Q: The target is class A sortase from Staphylococcus epidermidis: MEQTYKNLNNGGLKFKPNSYVDNIKYLDSDKSKLDSNINYNFKSVKPINLLDIKDAKLDKRYVRGQIVIPSINLDLPILQGVSNNNLWFGASTMKSNQKLGEGNYALAGHTTDNSSLLFTPLHHIKYGDSIYLTDSVNIYIYKTDSIKIVSPNRGEVIRDDDNNKLLTLVTCSDVKGTNRLIIQAKFIKKEKLSQGNIGIFKL

The starting nanobody, numbered sequentially along its chain, is: QVQLVESGGGLVQSGDSLRLSCTASGRISRPLLRGWYRQAPGKRRELVADIFSVGGTNYADSVKGRFTISRDNTKDTVYLQMNSLKPEDTAVYYCNAENLLFDLDYWGKGTQVTVSS

The predicted pose of the binder on its target:
Amino acid sequence: MEQTYKNLNNGGLKFKPNSYVDNIKYLDSDKSKLDSNINYNFKSVKPINLLDIKDAKLDKRYVRGQIVIPSINLDLPILQGVSNNNLWFGASTMKSNQKLGEGNYALAGHTTDNSSLLFTPLHHIKYGDSIYLTDSVNIYIYKTDSIKIVSPNRGEVIRDDDNNKLLTLVTCSDVKGTNRLIIQAKFIKKEKLSQGNIGIFKL
Amino acid sequence: QVQLVESGGGLVQSGDSLRLSCTASGRISRPLLRGWYRQAPGKRRELVADIFSVGGTNYADSVKGRFTISRDNTKDTVYLQMNSLKPEDTAVYYCNAENLLFDLDYWGKGTQVTVSS
């Protein structure tokens, strides 16, 4: 009769073992021509019917991190690659080889008719709100700087920015998928995960 | 501290139904995978069913069609509806919450389900 119980230390946190973490596919994953052939069209990020989710299965091999936005009560796993299956369970990385704290780290997620699920709470984010991400080693802190609604074909918003370290969050502007809500945030700092700062991830 | 509290177990007859509940005390993150496991005497603990925050579910083959897992999206409560119970379902049933990123699991104390023939 034991509540579980891992002893969390500075540098002692470990990613849950998953022996098959490298078999993911990104939406346009031809790496030899990635920048010249990337279609920045967001049409692959579609609204979904929540009733269809009942048959979906979480594939833990794609879990790479966690995103928390306290002001809007958003708390989701980060999954590697945009697929229908991954989008049903969390925020999905939109480019291969993107790294937290560098370039333009881009995540896609669904808007639903439930105000608390997936990326739906992003519709209430405000300028200056803090966004916390972790890759299980470090915490990365960003601050919301831009909130825009754009057409689905404005994919340039996820391009890396040579002069800035950005986080870009992408979802549908409504449940019909008419346009896209784009949140951009500027990188503030990176800290090693420790018992002193891990509480934001509810551990 | 997070604690998981199960309820709803008991002694029933073959063919009966039971509903188990698991409520979290303390704050449990929504990215956690929630589930029910069971352990019969002399056997290893096995997964019965699990559910993620948006309703995706898995079931052990031995309970498909008879058991239904559900989750209250506004509360930290998971349910297991167990229909058409068989003596083979006799076990201690444990509620679980599993962090998807860190090596952290939360377990309840368990609730006994006994199905007489």

A: All structures and binding effects described here are computed predictions, not measurements.

Q: What does p.Ser29Arg + p.Asn58Asp do to the binder?

A: Predicted affinity falls sharply, so the starting design stays. Originally, Ser29 in CDR1 rests against target Lys202, and Asn58 in CDR2 grazes target Lys57. The candidate cannot be placed reliably on the target, leaving no new contacts to compare. Repulsion between arginine and Lys202 is plausible, but neither mutation can be singled out.

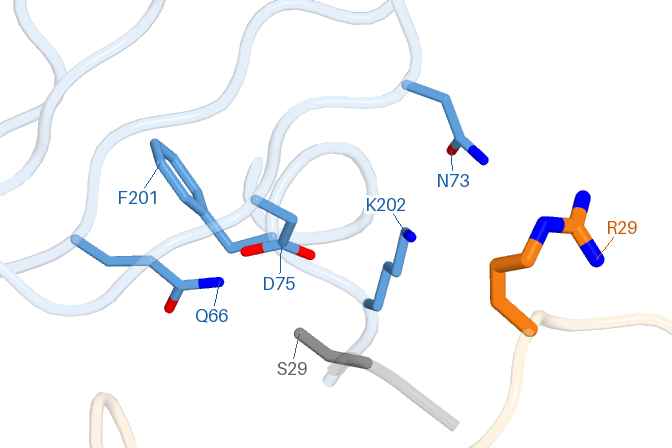
The p.Ser29Arg candidate is overlaid on the earlier pose, with the old side chain gray, the new one orange, and target residues including Gln66, Asp75 and Lys202 blue. Each close-up shows one of several predicted models, with close polar atoms joined by dashes; the text follows the consensus of the predictions, so the two can differ.

Q: How about p.Glu98Asp + p.Leu101Met, in CDR3?

A: This candidate probably comes out behind in the prediction and is dropped. Asp98 preserves the salt bridge to target Lys60. Leu101 lies against target Val63, Gly65 and Ser136, whereas methionine meets Val63, Gln66 and Pro77. The binder shifts, and its Phe102 loses target Leu193. Either the shorter acid or the unbranched methionine could be reseating the loop.

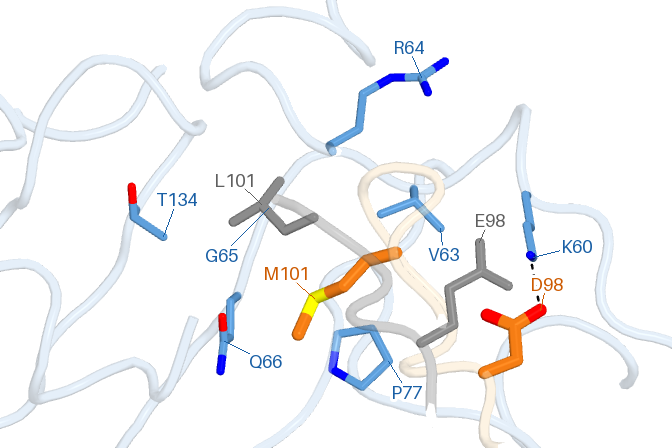
The mutations p.Glu98Asp + p.Leu101Met appear with target Lys60, Val63, Gly65, Gln66 and Pro77.

Q: And p.Pro31Ser + p.Gly56Ile?

A: Predicted affinity rises, making this the best design so far. In CDR1, Pro31 contacts target Asp75, Leu76 and Pro77, while serine retains only Leu76. In CDR2, Gly56 hardly reaches target Ile53 and Phe89, but isoleucine nestles against both and against Ala56. Covering that hydrophobic patch is a likely benefit, although the mutations arrive together. Both carry forward.

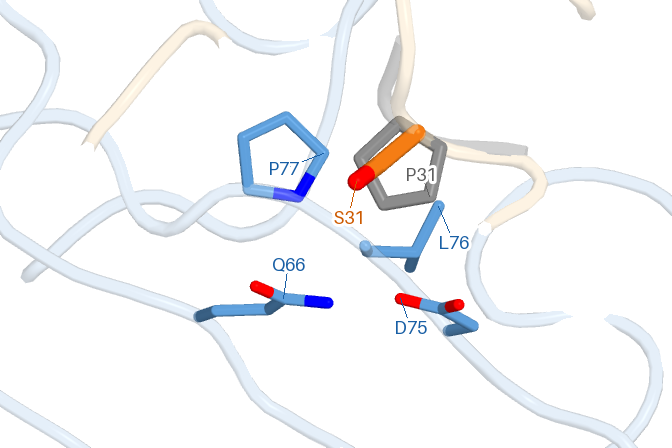
The p.Pro31Ser site is shown with target Gln66, Asp75, Leu76 and Pro77.

Q: What happens with p.Ser31Gly + p.Asp103Leu?

A: It comes out behind the best design so far in the prediction and is not kept. Gly31 gives up serine's contact with target Leu76, while Leu103 in CDR3 leans on target Lys16, which aspartate only brushes. The binder moves: its Asn99 and Leu104 gain target Leu203 and Leu13, respectively, but its Arg30 backbone loses a hydrogen bond to target Asp75. A looser CDR1 may outweigh the added packing.

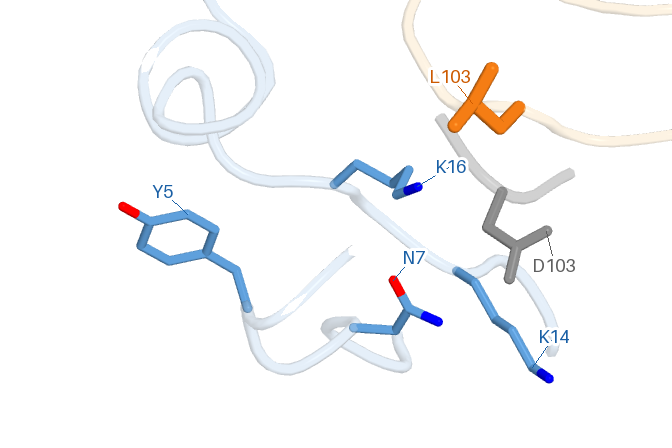
Target Tyr5, Asn7, Lys14 and Lys16 are drawn around p.Asp103Leu.

Q: Where does p.Arg27Pro + p.Ile56Leu land?

A: About level in the prediction, so neither mutation is adopted. Proline removes a positive charge in CDR1 near target Lys202 and scarcely contacts that lysine. Leu56 still covers target Ile53 and Phe89, though not Ala56. Unless the effects cancel, this suggests that the charge costs little and that either branched hydrophobic side chain suits position 56.

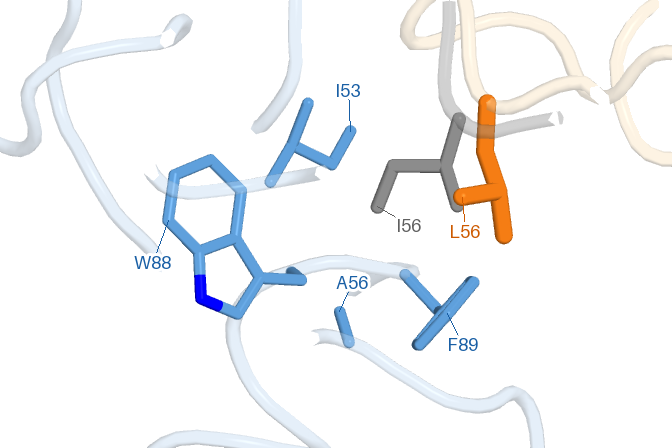
The mutation p.Ile56Leu is shown beside target Ile53, Ala56, Trp88 and Phe89.

Q: What about p.Ile56Gly + p.Leu104Val?

A: Predicted affinity falls, and the pair is set aside. Gly56 only skims target Ile53, Ala56 and Phe89, which isoleucine covers. In CDR3, Leu104 contacts target Leu8, whereas the shorter valine just grazes target Lys16, and the pose changes. Lost hydrophobic packing in either loop could account for the decline.

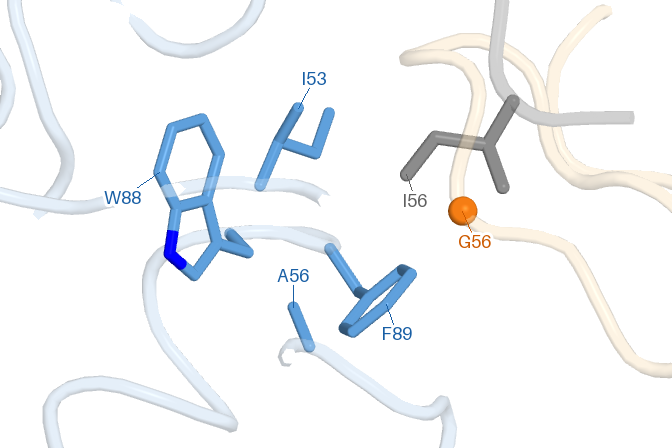
Target Ile53, Ala56, Trp88 and Phe89 frame p.Ile56Gly.

Q: How does p.Leu101His + p.Leu104His fare?

A: The prediction puts it behind, so both leucines stay. Leu101 sits against target Val63, Arg64, Gly65 and Ser136. His101 keeps some of that packing, hydrogen-bonds to target Gln66 and Ser136, and bonds backbone to backbone with target Lys16. His104 loses target Leu8 and finds no lasting partner. The new bonds apparently fail to repay the cost of stripping water from polar groups and giving up hydrophobic contact.

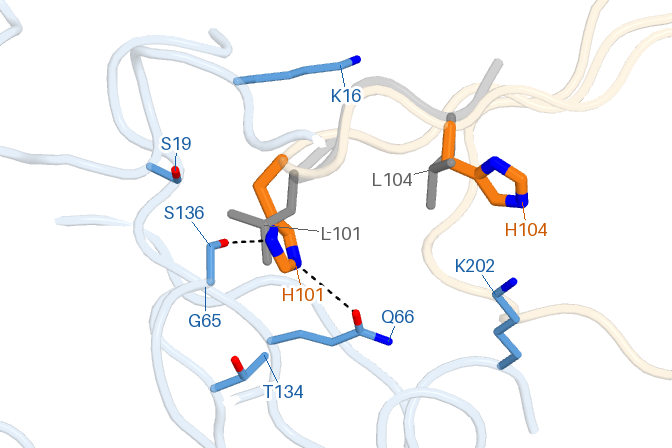
The pair p.Leu101His + p.Leu104His appears with target Lys16, Gly65, Gln66 and Ser136.

Q: And p.Ser31Ala alone?

A: Predicted affinity is essentially unchanged, and Ser31 remains. Alanine keeps target Leu76 and adds Gln66, while binder Leu100 loses target Pro77. The serine hydroxyl therefore seems dispensable in this design.

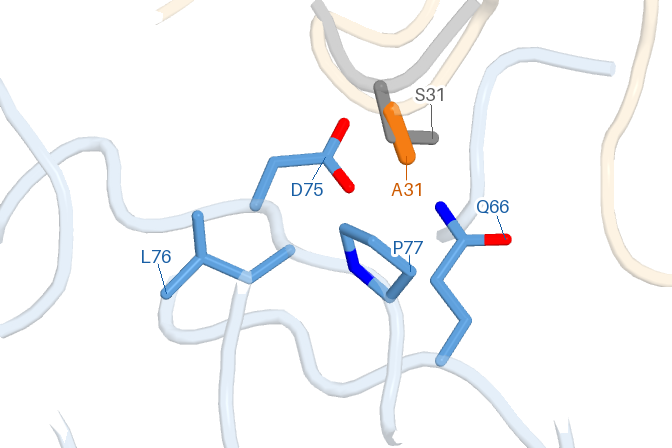
The mutation p.Ser31Ala is drawn with target Gln66, Asp75, Leu76 and Pro77.

Q: What does its neighbor, p.Arg30Ala, do?

A: The prediction is roughly a tie, so Arg30 stays. Arginine hydrogen-bonds to the backbones of target Asn73 and Ser116, and its own backbone bonds to target Asp75. Alanine leaves only a glancing contact with Asp75. Those bonds may bring little net gain, perhaps because water satisfies the same groups.

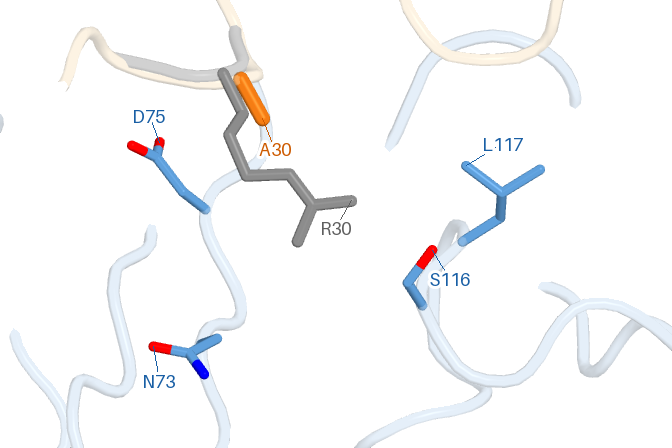
Target Asn73, Asp75, Ser116 and Leu117 are shown around p.Arg30Ala.

Q: What comes of p.Glu98Lys + p.Leu101Gln?

A: Computed affinity falls, and neither is retained. Reversing the charge at position 98 removes the salt bridge to target Lys60 and leaves no stable contact. Gln101 occupies much of leucine's site, losing target Arg64 but hydrogen-bonding to Ser136 and the Gly65 backbone. Binder Asn99 also gains target Leu203. The broken charge pair, a polar group in leucine's place, or both may be responsible.

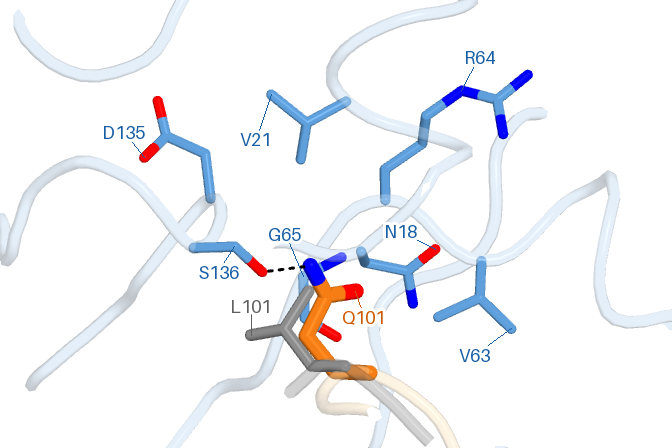
The p.Leu101Gln site appears with target Val63, Arg64, Gly65 and Ser136.

Q: How about p.Val54Thr, in CDR2?

A: It comes out ahead in the prediction and becomes the best design so far. Threonine preserves valine's contact with target Leu118 and adds a hydrogen bond to the backbone of target Trp88. The pose adjusts, and binder Arg30 loses its backbone bond to target Asp75. This gain belongs to a single mutation, probably because threonine supplies a hydroxyl while keeping valine's shape.

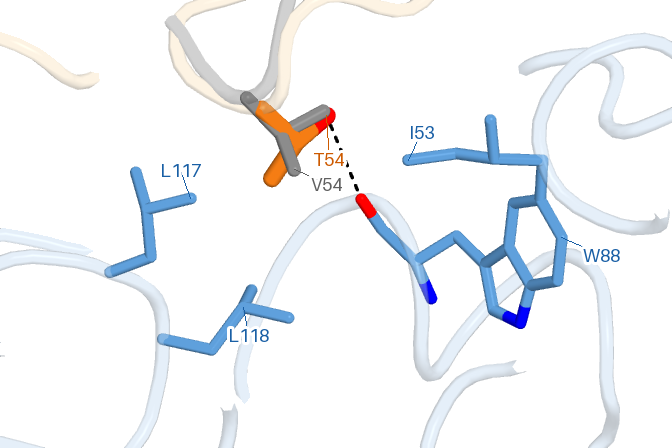
The mutation p.Val54Thr is shown with target Ile53, Trp88, Leu117 and Leu118.

Q: And p.Thr57Ala + p.Asn99Ser?

A: Modelled affinity rises, so both join the best design so far. Their own contacts do not explain it: position 57 in CDR2 has no persistent partner before or after, and Ser99 in CDR3 loses asparagine's faint contact with target Lys16 and Leu203. Elsewhere, binder Ser29 gains a hydrogen bond to target Gln66, plus packing and a backbone-to-backbone bond with target Lys202. The benefit may be indirect, through how the loops settle.

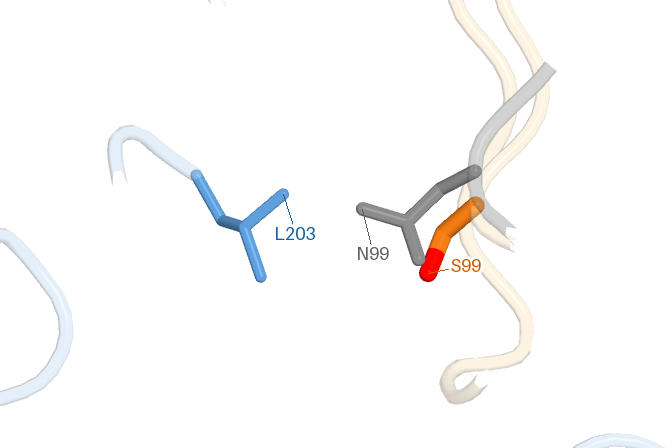
Target Leu203 is drawn beside p.Asn99Ser.

Q: What is the result of p.Phe52Ile + p.Ile56Gly?

A: This candidate comes out far behind in the prediction and is discarded. Phe52 in CDR2 spans target Pro77 and Phe89, but isoleucine reaches only Phe89. Ile56 covers target Ile53, Ala56, Trp88 and Phe89, while glycine merely brushes Ile53. The binder shifts, regaining the bond from its Arg30 backbone to target Asp75. Trimming both side chains probably uncovers much of the hydrophobic patch, though their separate costs are unknown.

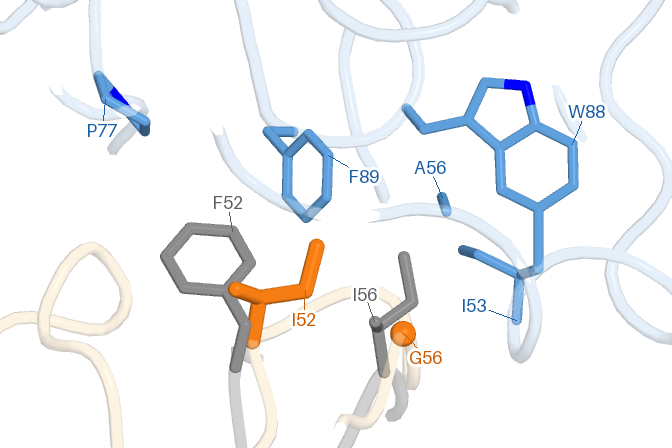
The pair p.Phe52Ile + p.Ile56Gly is shown with target Ile53, Ala56, Pro77, Trp88 and Phe89.

Q: How does p.Arg30Leu compare?

A: Predicted affinity holds about steady, and the mutation is left out. Arg30 by now only skims target Asn73, Asp75 and Ser116, while Leu30 bonds through its backbone to Asp75. Together with the alanine result, this suggests the side chain matters little.

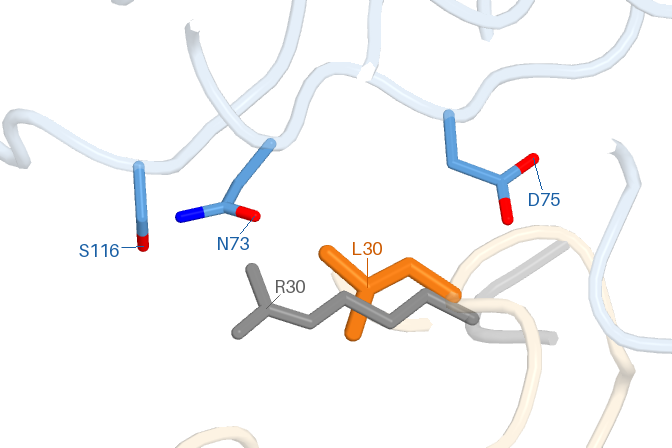
The p.Arg30Leu site appears with target Asn73, Asp75 and Ser116.

Q: What about p.Leu33Pro + p.Leu104Val?

A: Predicted affinity falls, so the leucines are kept. Leu33 in CDR1 contacts target Leu58, and Leu104 now rests on target Tyr5 and Leu203. Neither replacement holds a contact. As the pose changes, binder Phe52 trades target Pro77 for Leu58, and binder Tyr106 bonds to the target Leu203 backbone. Binder Ser31 loses its hydrogen bond to target Gln66, and binder Ile56 loses target Ala56. Reduced packing is a plausible cause, and proline may also distort the backbone.

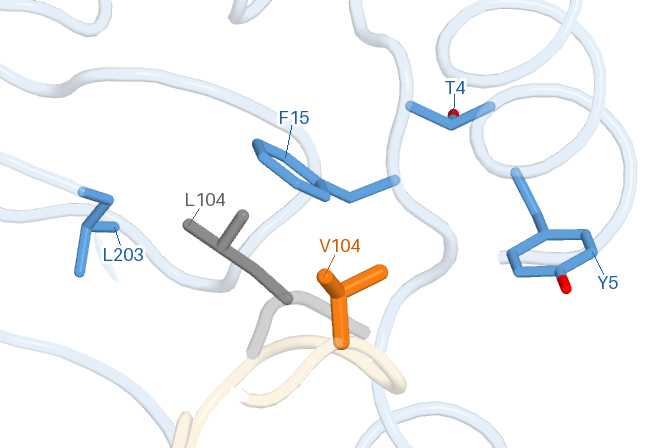
The mutation p.Leu104Val is drawn with target Thr4, Tyr5, Phe15 and Leu203.

Q: Which design is best overall?

A: The one carrying p.Pro31Ser + p.Val54Thr + p.Gly56Ile + p.Thr57Ala + p.Asn99Ser. It comes out far ahead of the start in the prediction, with a confidently modelled interface. Its sequence is: QVQLVESGGGLVQSGDSLRLSCTASGRISRSLLRGWYRQAPGKRRELVADIFSTGIANYADSVKGRFTISRDNTKDTVYLQMNSLKPEDTAVYYCNAESLLFDLDYWGKGTQVTVSS

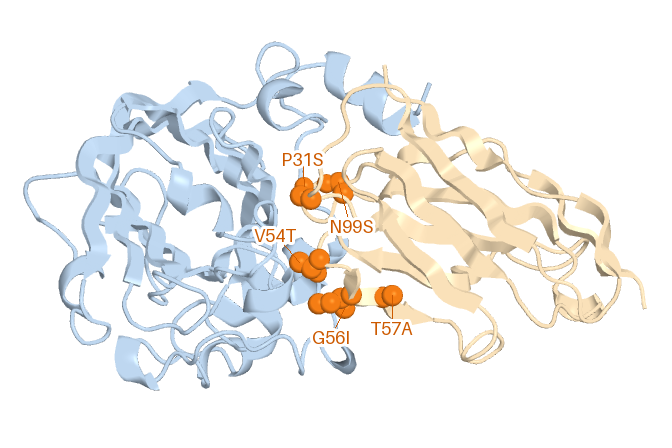
The whole final complex shows the target in pale blue and the binder in pale orange, with side chains that differ from the start as orange spheres.

Q: What does this target want from a binder?

A: The predictions favor hydrophobic coverage supported by well-placed polar groups. In CDR2, that means aromatic Phe52 against target Pro77 and Phe89, isoleucine or perhaps leucine at 56 over target Ile53 and Phe89, and Thr54 bonding to the target Trp88 backbone.

In CDR3, they favor Glu98 paired with target Lys60, alongside a nonpolar stretch: Leu100 on target Leu58 and Pro77, Leu101 on target Val63 and Gly65, Phe102 on target Phe15, Leu193 and Leu203, and Leu104 on target Tyr5 and Leu203. Positions 100 and 102 are never varied, so their case rests on contacts alone.

In CDR1, the favored design has small, hydrogen-bonding serines at 29 and 31 near target Gln66, with Leu32 and Leu33 against target Leu203 and Leu58, respectively. Binder position 30 is tolerant, and Ala57 with Ser99 is favored as a pair.

Although the evidence comes from paired mutations, the predictions discourage glycine at 31 or 56, arginine at 29, proline at 33, lysine at 98, smaller side chains at 52 or 104, and polar replacements for Leu101 or Leu104. An added hydrogen bond appears most useful when the existing hydrophobic fit survives.